Nanobody changes against a prophage integrase

A leucine on a helix stands out in the site that this nanobody (VHH) covers on its target, the Prophage CP4-57 integrase from Erwiniaceae. The target sequence may represent a single domain. All structures and binding outcomes here come from a model, and none has been measured.

Target: MARQTKPLNNTEVKNAKVAGRALVLYDGDALELQVTPGGSKLWRFRYYKPFTRKRAMISFGSYPSVSLSEPRQNRESARALLSKDVNPQEH

Starting nanobody: QVQLQESGGGLVQPGGSLRLSCAASGSIFSIINMGWYRQTPGNQRELVATINSRGKTNYADSLKGRFTISRENAENTVYLQMNSLKPEDTAIYYCKYFILSSDGTIYIYWGQGTQVTVSS

Co-folded model of the target and the binder:
Amino acid sequence: MARQTKPLNNTEVKNAKVAGRALVLYDGDALELQVTPGGSKLWRFRYYKPFTRKRAMISFGSYPSVSLSEPRQNRESARALLSKDVNPQEH
Amino acid sequence: QVQLQESGGGLVQPGGSLRLSCAASGSIFSIINMGWYRQTPGNQRELVATINSRGKTNYADSLKGRFTISRENAENTVYLQMNSLKPEDTAIYYCKYFILSSDGTIYIYWGQGTQVTVSS
Repeated sequence: MARQTKPLNNTEVKNAKVAGRALVLYDGDALELQVTPGGSKLWRFRYYKPFTRKRAMISFGSYPSVSLSEPRQNRESARALLSKDVNPQEH
Repeated sequence: QVQLQESGGGLVQPGGSLRLSCAASGSIFSIINMGWYRQTPGNQRELVATINSRGKTNYADSLKGRFTISRENAENTVYLQMNSLKPEDTAIYYCKYFILSSDGTIYIYWGQGTQVTVSS
């Protein structure tokens, strides 16, 4: 059975801290929160570029200016388009 | 390389209507979604509505039934029809485009904002 990522909740995002190395928290489906010792909390989404299939990552912004719900909406929209517009078996 | 042009804001009386538009030009391979956000002084920018490439819409709960997002594919334009406007709808409204570039990179573009003022 593949390991499933338990989704984050708002309390975990608000309270996330590190003292040393940066930490990455995962919301599942390639959405993550990068937490730095400096206090930055950055939403990241990982995907494969269509056609080349190279790995890529985009920032969806910083917490708290960007809440948990917005990156999730962005993730779902990106995944829907990427699945529709890119099929690895078709080319 | 993408430019956004917002229009349609202004001053309106309570109960009135406005239609905002936001046209995108430049090098676009595919639009992932488009949206409208708003911001009042001293507060964070909040979601108003989004529409994805399949036409699926999402609205902030507080705006249920009063605002309608729509798109014109041939012109890469998104609209926000705002009806039954209330003073608490006064804000700067921003469009956002979430775009797939031809090299496969995803970008987010924000408009400059357009003021909507609902006041008697």

Residues are numbered sequentially along each chain, without an antibody scheme. The leucine is the target's Leu81, on a helical stretch running from Glu70 to Asp85. Beside it lie strands bearing Tyr47, Lys49 and Ile58. Each mutant alters the nanobody and is compared with the baseline, the best design so far.

Problem 1. In CDR1, phenylalanine 29 goes to tyrosine and serine 30 to arginine; in CDR2, serine 53 goes to tyrosine. Phe29 rests on target Phe51, Ser30 touches Leu81 and hydrogen-bonds to Asp85, and Ser53 grazes Leu81. How does the mutant fare? Solution. It is computed to be favorable and becomes the baseline. Tyr29 adds contact with target Asp85, Arg30 forms a salt bridge to it, and Tyr53 lies across Ser77, Ala80 and Leu81, although binder Leu100 loses Leu81. Charge pairing and broader helix coverage may both contribute.

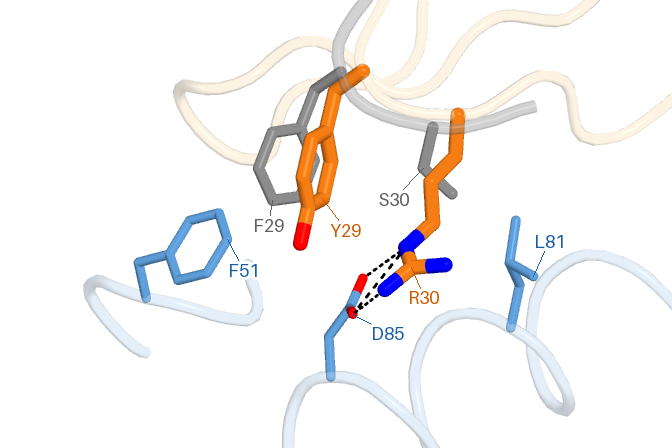
Serine 30 to arginine and phenylalanine 29 to tyrosine near target Phe51, Leu81 and Asp85, with old side chains gray, new ones orange and target residues blue. Here and below, any dashes link polar atoms that lie close in one sampled model; the discussion ignores those that don't recur across predictions.

Problem 2. Arginine 30 and tyrosine 53 both go to lysine. Arg30 pairs with target Asp85, while Tyr53 covers Ser77, Ala80 and Leu81. What follows? Solution. The pair is computed to be strongly unfavorable, with no reliable bound structure. Lysine preserves the charge at 30, but at 53 it replaces a flat ring with a flexible cation, probably a poor cover for this largely nonpolar patch.

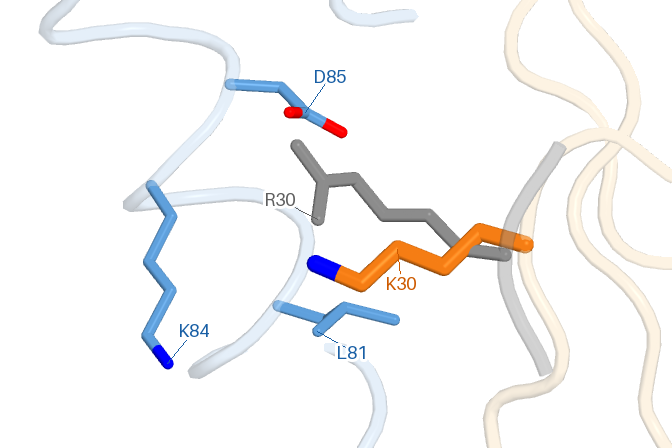
Arginine 30 to lysine, overlaid on the earlier pose, with target Leu81, Lys84 and Asp85.

Problem 3. In CDR3, isoleucine 106 goes to valine and isoleucine 108 to asparagine. Both touch target Ile58, and Ile106 also meets Tyr47 through packing and a backbone hydrogen bond. What is the effect? Solution. The effect is computed to be very unfavorable, and the model cannot place the nanobody with confidence. One shorter and one polar side chain plausibly weaken the hydrophobic contact with the strands.

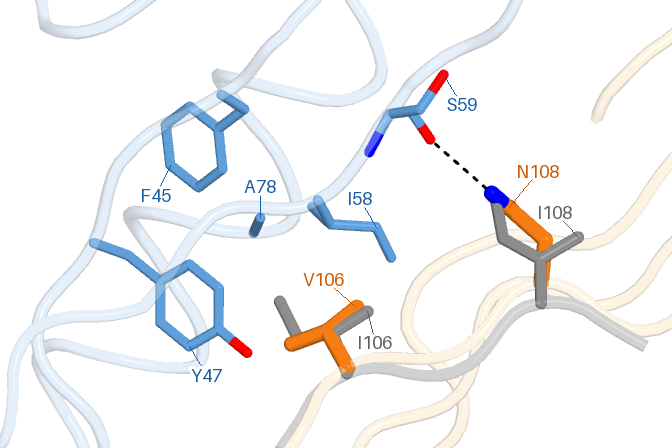
Isoleucine 106 to valine and isoleucine 108 to asparagine, with target Phe45, Tyr47 and Ile58.

Problem 4. Isoleucine 31 goes to valine (CDR1), asparagine 52 to leucine (CDR2) and phenylalanine 98 to arginine (CDR3). Ile31 skims target Leu81, Asn52 hydrogen-bonds to Ser77, and Phe98 sits against Phe60 and Asn74. How does this compare? Solution. Computed to be far less favorable, this mutant has no dependable pose. Leucine cannot make the side-chain hydrogen bond, and arginine would bring charge against an aromatic ring; either could be costly.

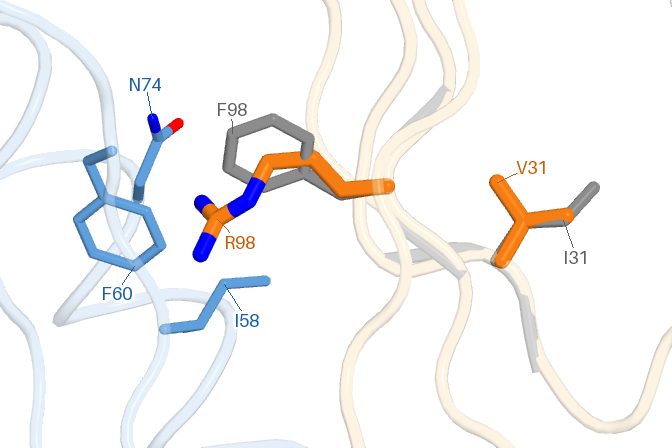
Phenylalanine 98 to arginine and isoleucine 31 to valine, overlaid on the earlier pose, with target Ile58, Phe60 and Asn74.

Problem 5. In CDR3, phenylalanine 98 goes to tryptophan and threonine 105 to valine. Phe98 contacts target Phe60 and Asn74, and Thr105 hydrogen-bonds to Lys49. What happens? Solution. These changes are computed to be highly unfavorable, leaving the binding mode uncertain. Tryptophan may be too large for the space between strand and helix, and valine lacks a hydroxyl for the lysine.

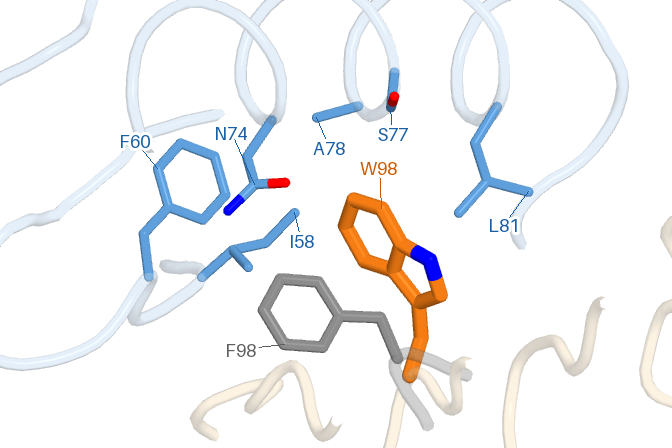
Phenylalanine 98 to tryptophan, with target Ile58, Phe60, Asn74 and Ala78.

Problem 6. In CDR3, phenylalanine 98 goes to leucine, serine 102 to arginine and threonine 105 to aspartate. Phe98 lies on target Phe60 and Asn74, Ser102 brushes Phe51, and Thr105 bonds to Lys49. What is the result? Solution. The trio is computed to be favorable and is carried forward. Leu98 keeps both contacts, Arg102 still only brushes target Phe51, and Asp105 forms a salt bridge with Lys49. That charge pair is the most visible explanation, though no mutant isolates it.

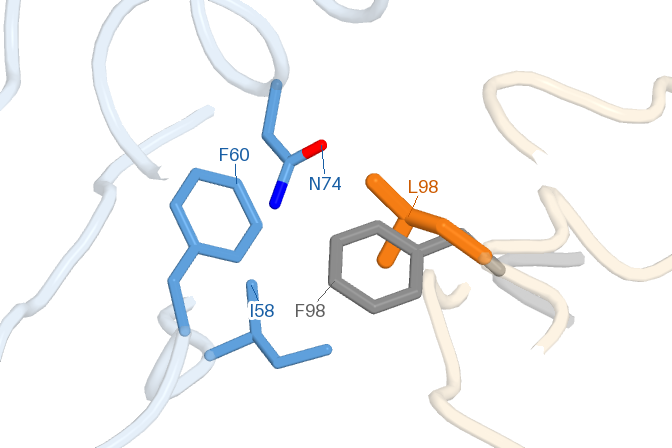
Phenylalanine 98 to leucine, with target Ile58, Phe60 and Asn74.

Problem 7. Tyrosine 53 goes to arginine, and in CDR3 glycine 104 goes to serine and aspartate 105 to glutamate. Tyr53 covers the target helix, Gly104 lightly touches Tyr47, Lys49 and Pro50, and Asp105 pairs with Lys49. Better or worse? Solution. The outcome is computed to be sharply unfavorable, and no trustworthy complex emerges. Arginine would put positive charge near target Lys84, and the longer acid might misalign the salt bridge.

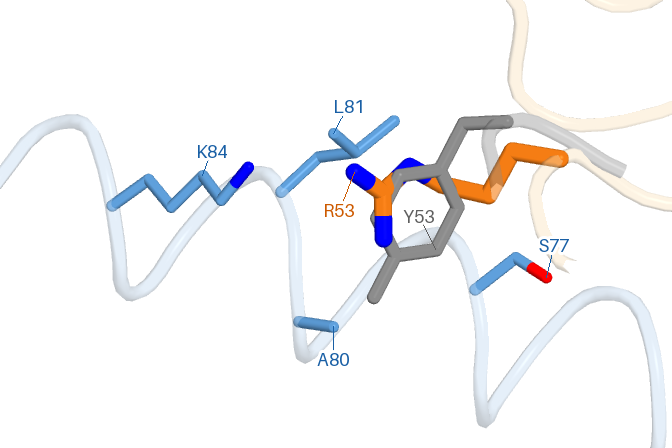
Tyrosine 53 to arginine, with target Ser77, Ala80, Leu81 and Lys84.

Problem 8. Isoleucine 31 goes to arginine, and in CDR3 serine 101 goes to glutamine and isoleucine 106 to lysine. Ile31 grazes target Leu81, Ser101 has no lasting contact, and Ile106 nestles against Phe45, Tyr47 and Ile58. What does the model predict? Solution. With no credible pose, the mutant is computed to be very unfavorable. Burying the charge of Lys106 among hydrophobic residues is a likely cause.

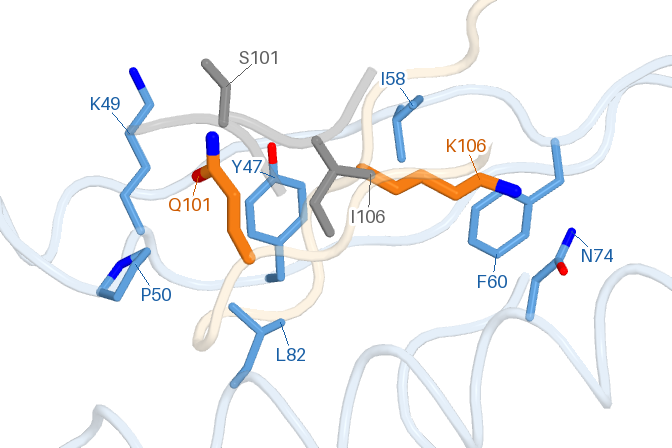
Isoleucine 106 to lysine and serine 101 to glutamine, overlaid on the earlier pose, with target Tyr47, Ile58 and Leu82.

Problem 9. Arginine 30 goes to lysine, asparagine 33 in CDR1 to threonine, and leucine 98 back to phenylalanine. Arg30 touches target Leu81 and pairs with Asp85, Asn33 hydrogen-bonds to Asn74, and Leu98 meets Phe60 and Asn74. How do they fare? Solution. Together they are computed to be unfavorable. Lys30 keeps Leu81 but loses the salt bridge, Thr33 barely reaches the helix, and binder Tyr29 lets go of target Phe51 and Asp85. Phe98 retains both contacts, so a loosened CDR1 seems the likelier cause.

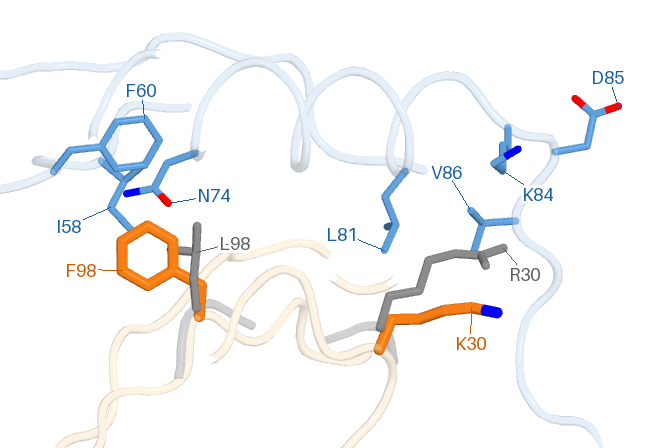
Arginine 30 to lysine and leucine 98 to phenylalanine, with target Phe60, Asn74, Leu81 and Asp85.

Problem 10. In CDR3, leucine 100 goes to tyrosine, aspartate 105 to phenylalanine and isoleucine 106 to tryptophan. Leu100 touches target Pro50 and Leu82, Asp105 pairs with Lys49, and Ile106 rests on Phe45, Tyr47 and Ile58. What do three rings do? Solution. They are computed to be strongly unfavorable, and the nanobody finds no convincing position. The salt bridge becomes impossible, and the added bulk may crowd the loop.

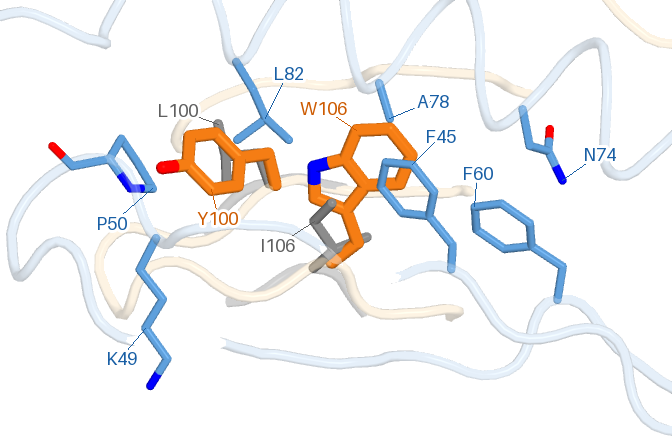
Isoleucine 106 to tryptophan and leucine 100 to tyrosine, overlaid on the earlier pose, with target Phe45, Pro50 and Leu82.

Problem 11. Tyrosine 53 goes to methionine and aspartate 105 to glutamine. Tyr53 spans target Ser77, Ala80 and Leu81, and Asp105 pairs with Lys49. What is the outcome? Solution. This mutant is computed to be unfavorable. Met53 makes no steady contact, and Gln105 hydrogen-bonds to target Tyr47 instead of pairing with Lys49. Binder Tyr29 also loses packing on Asp85, and binder Ile106 on Phe45. One neutral hydrogen bond apparently cannot repay these losses.

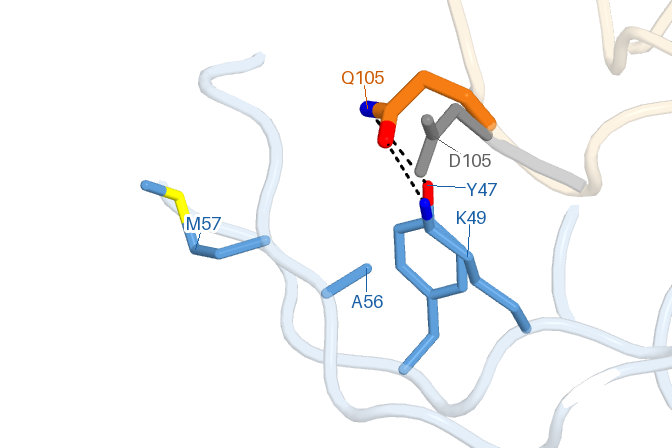
Aspartate 105 to glutamine, with target Tyr47, Lys49 and Ala56.

Problem 12. Leucine 98 goes to threonine and glycine 104 to arginine. Leu98 contacts target Phe60 and Asn74, while Gly104 skirts Tyr47, Lys49 and Pro50. What is expected? Solution. No reliable pose is found, and the pair is computed to be highly unfavorable. Threonine may be too small and polar to cover Phe60, and arginine may be repelled by Lys49.

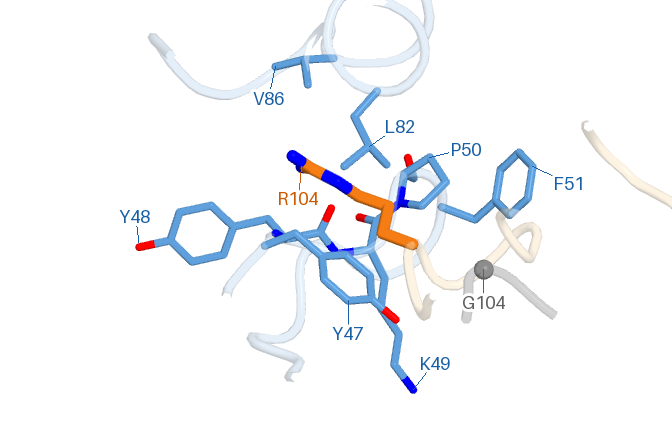
Glycine 104 to arginine, overlaid on the earlier pose, with target Tyr47, Lys49 and Pro50.

Problem 13. Asparagine 33 goes to isoleucine and isoleucine 106 to methionine. Asn33 hydrogen-bonds to target Asn74, and Ile106 lies against Phe45, Tyr47 and Ile58. How does this compare? Solution. The changes are computed to be favorable, giving a new baseline. Ile33 packs against target Asn74 and Ser77. Met106 keeps the old contacts and reaches Ala78 and Leu82, suggesting that a long, flexible chain fills this pocket better. Binder Lys56 gains a salt bridge to target Glu76, Tyr53 a hydrogen bond to the Leu81 backbone, and Ile108 contact with Phe60. Binder Tyr29 loses Asp85, and Asp105 keeps its salt bridge with less packing.

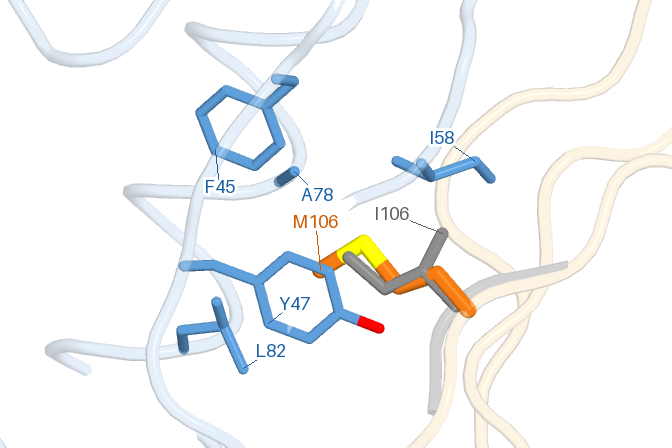
Isoleucine 106 to methionine, with target Phe45, Tyr47, Ile58, Ala78 and Leu82.

Problem 14. Arginine 54 in CDR2 goes to phenylalanine, glycine 104 to histidine and isoleucine 108 to serine. Arg54 sits near the like charge of target Lys84, Gly104 grazes Tyr47, Lys49 and Pro50, and Ile108 covers Ile58 and Phe60. What is the net effect? Solution. On balance it is computed to be unfavorable. Phe54 gains target Ala80, Leu81 and His91, and His104 hydrogen-bonds to Tyr47 and Asp85 while touching Lys49, Pro50 and Leu82. However, Ser108 hardly reaches Ile58, and binder Tyr29 and Ile33 lose their packing. The lost contacts seem to matter more than the new ones.

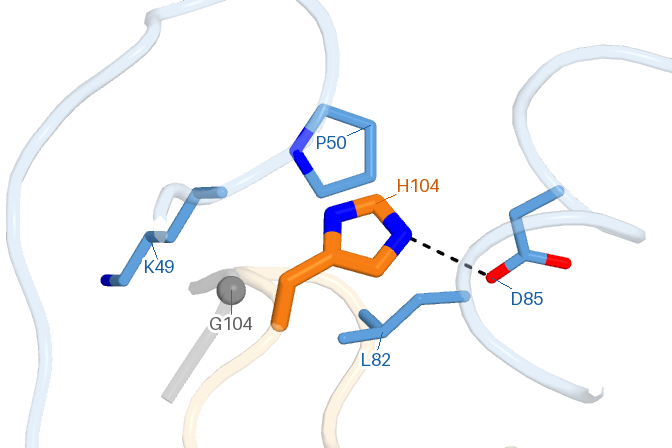
Glycine 104 to histidine, with target Lys49, Pro50, Leu82 and Asp85.

Problem 15. Lysine 56 in CDR2 goes to histidine and aspartate 105 to tryptophan. They form salt bridges with target Glu76 and Lys49, respectively. What follows? Solution. The mutant is computed to be far less favorable, without a settled binding mode. Histidine is mostly neutral and tryptophan uncharged, so both charge pairs are probably forfeited.

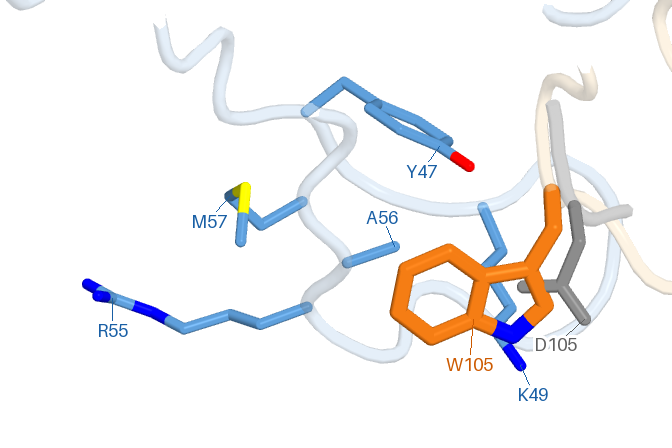
Aspartate 105 to tryptophan, overlaid on the earlier pose, with target Tyr47, Lys49 and Arg55.

Problem 16. Tyrosine 53 goes to isoleucine, and in CDR3 leucine 100 goes to glutamate and tyrosine 107 to tryptophan. Tyr53 covers the target helix and bonds to the Leu81 backbone, Leu100 touches Pro50, and Tyr107 skims Ile58. How does the mutant fare? Solution. It is computed to be very unfavorable, and its placement is unreliable. Isoleucine lacks the ring and hydroxyl of tyrosine, and glutamate would bring charge to a nonpolar contact.

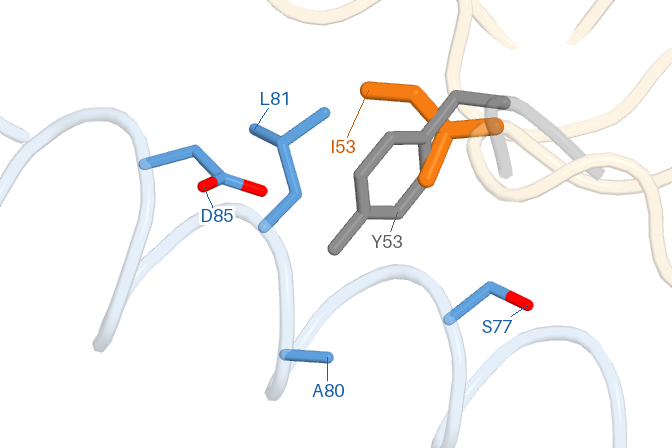
Tyrosine 53 to isoleucine, overlaid on the earlier pose, with target Ser77, Ala80 and Leu81.

The best design is mutant 13, which also carries the changes of mutants 1 and 6. It is computed to be far more favorable than the start, with a confidently predicted interface.

Final nanobody: QVQLQESGGGLVQPGGSLRLSCAASGSIYRIIIMGWYRQTPGNQRELVATINYRGKTNYADSLKGRFTISRENAENTVYLQMNSLKPEDTAIYYCKYLILSRDGDMYIYWGQGTQVTVSS

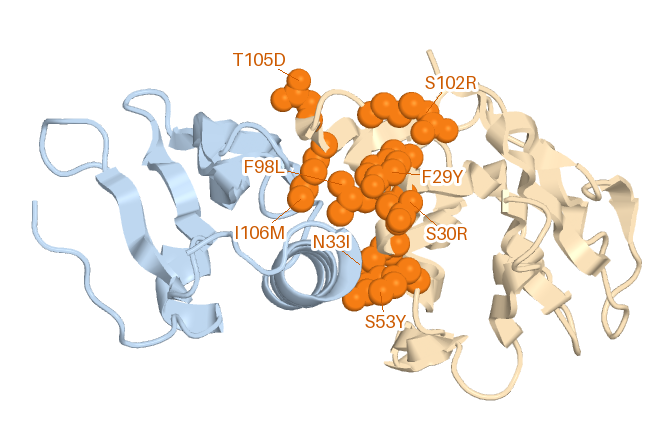
The whole final complex, with the target pale blue, the binder pale orange and side chains that differ from the start as orange spheres.

Because the changes come in groups, preferences at single positions are inferences. Against the target's strands, the predictions favor medium-sized hydrophobic side chains: Met106 reaching from Phe45, Tyr47 and Ile58 to the helix, Leu98 on Phe60, and Ile108 on Ile58 and Phe60. Along the helix they favor Tyr53 over Ser77, Ala80 and Leu81, with Ile33 on Asn74 and Ser77. Binder Tyr29 and Leu100 cover target Phe51 and Pro50, and Arg30 touches Leu81, though its salt bridge is absent from the final model.

Around this core, the predictions favor opposite charges: binder Asp105 with target Lys49, Lys56 with Glu76, and the unchanged framework-adjacent Lys96 with Glu70. They disfavor mutants that put charge or tryptophan at 98 or 106, shrink 108 to a polar residue, or replace Tyr53 or Asp105.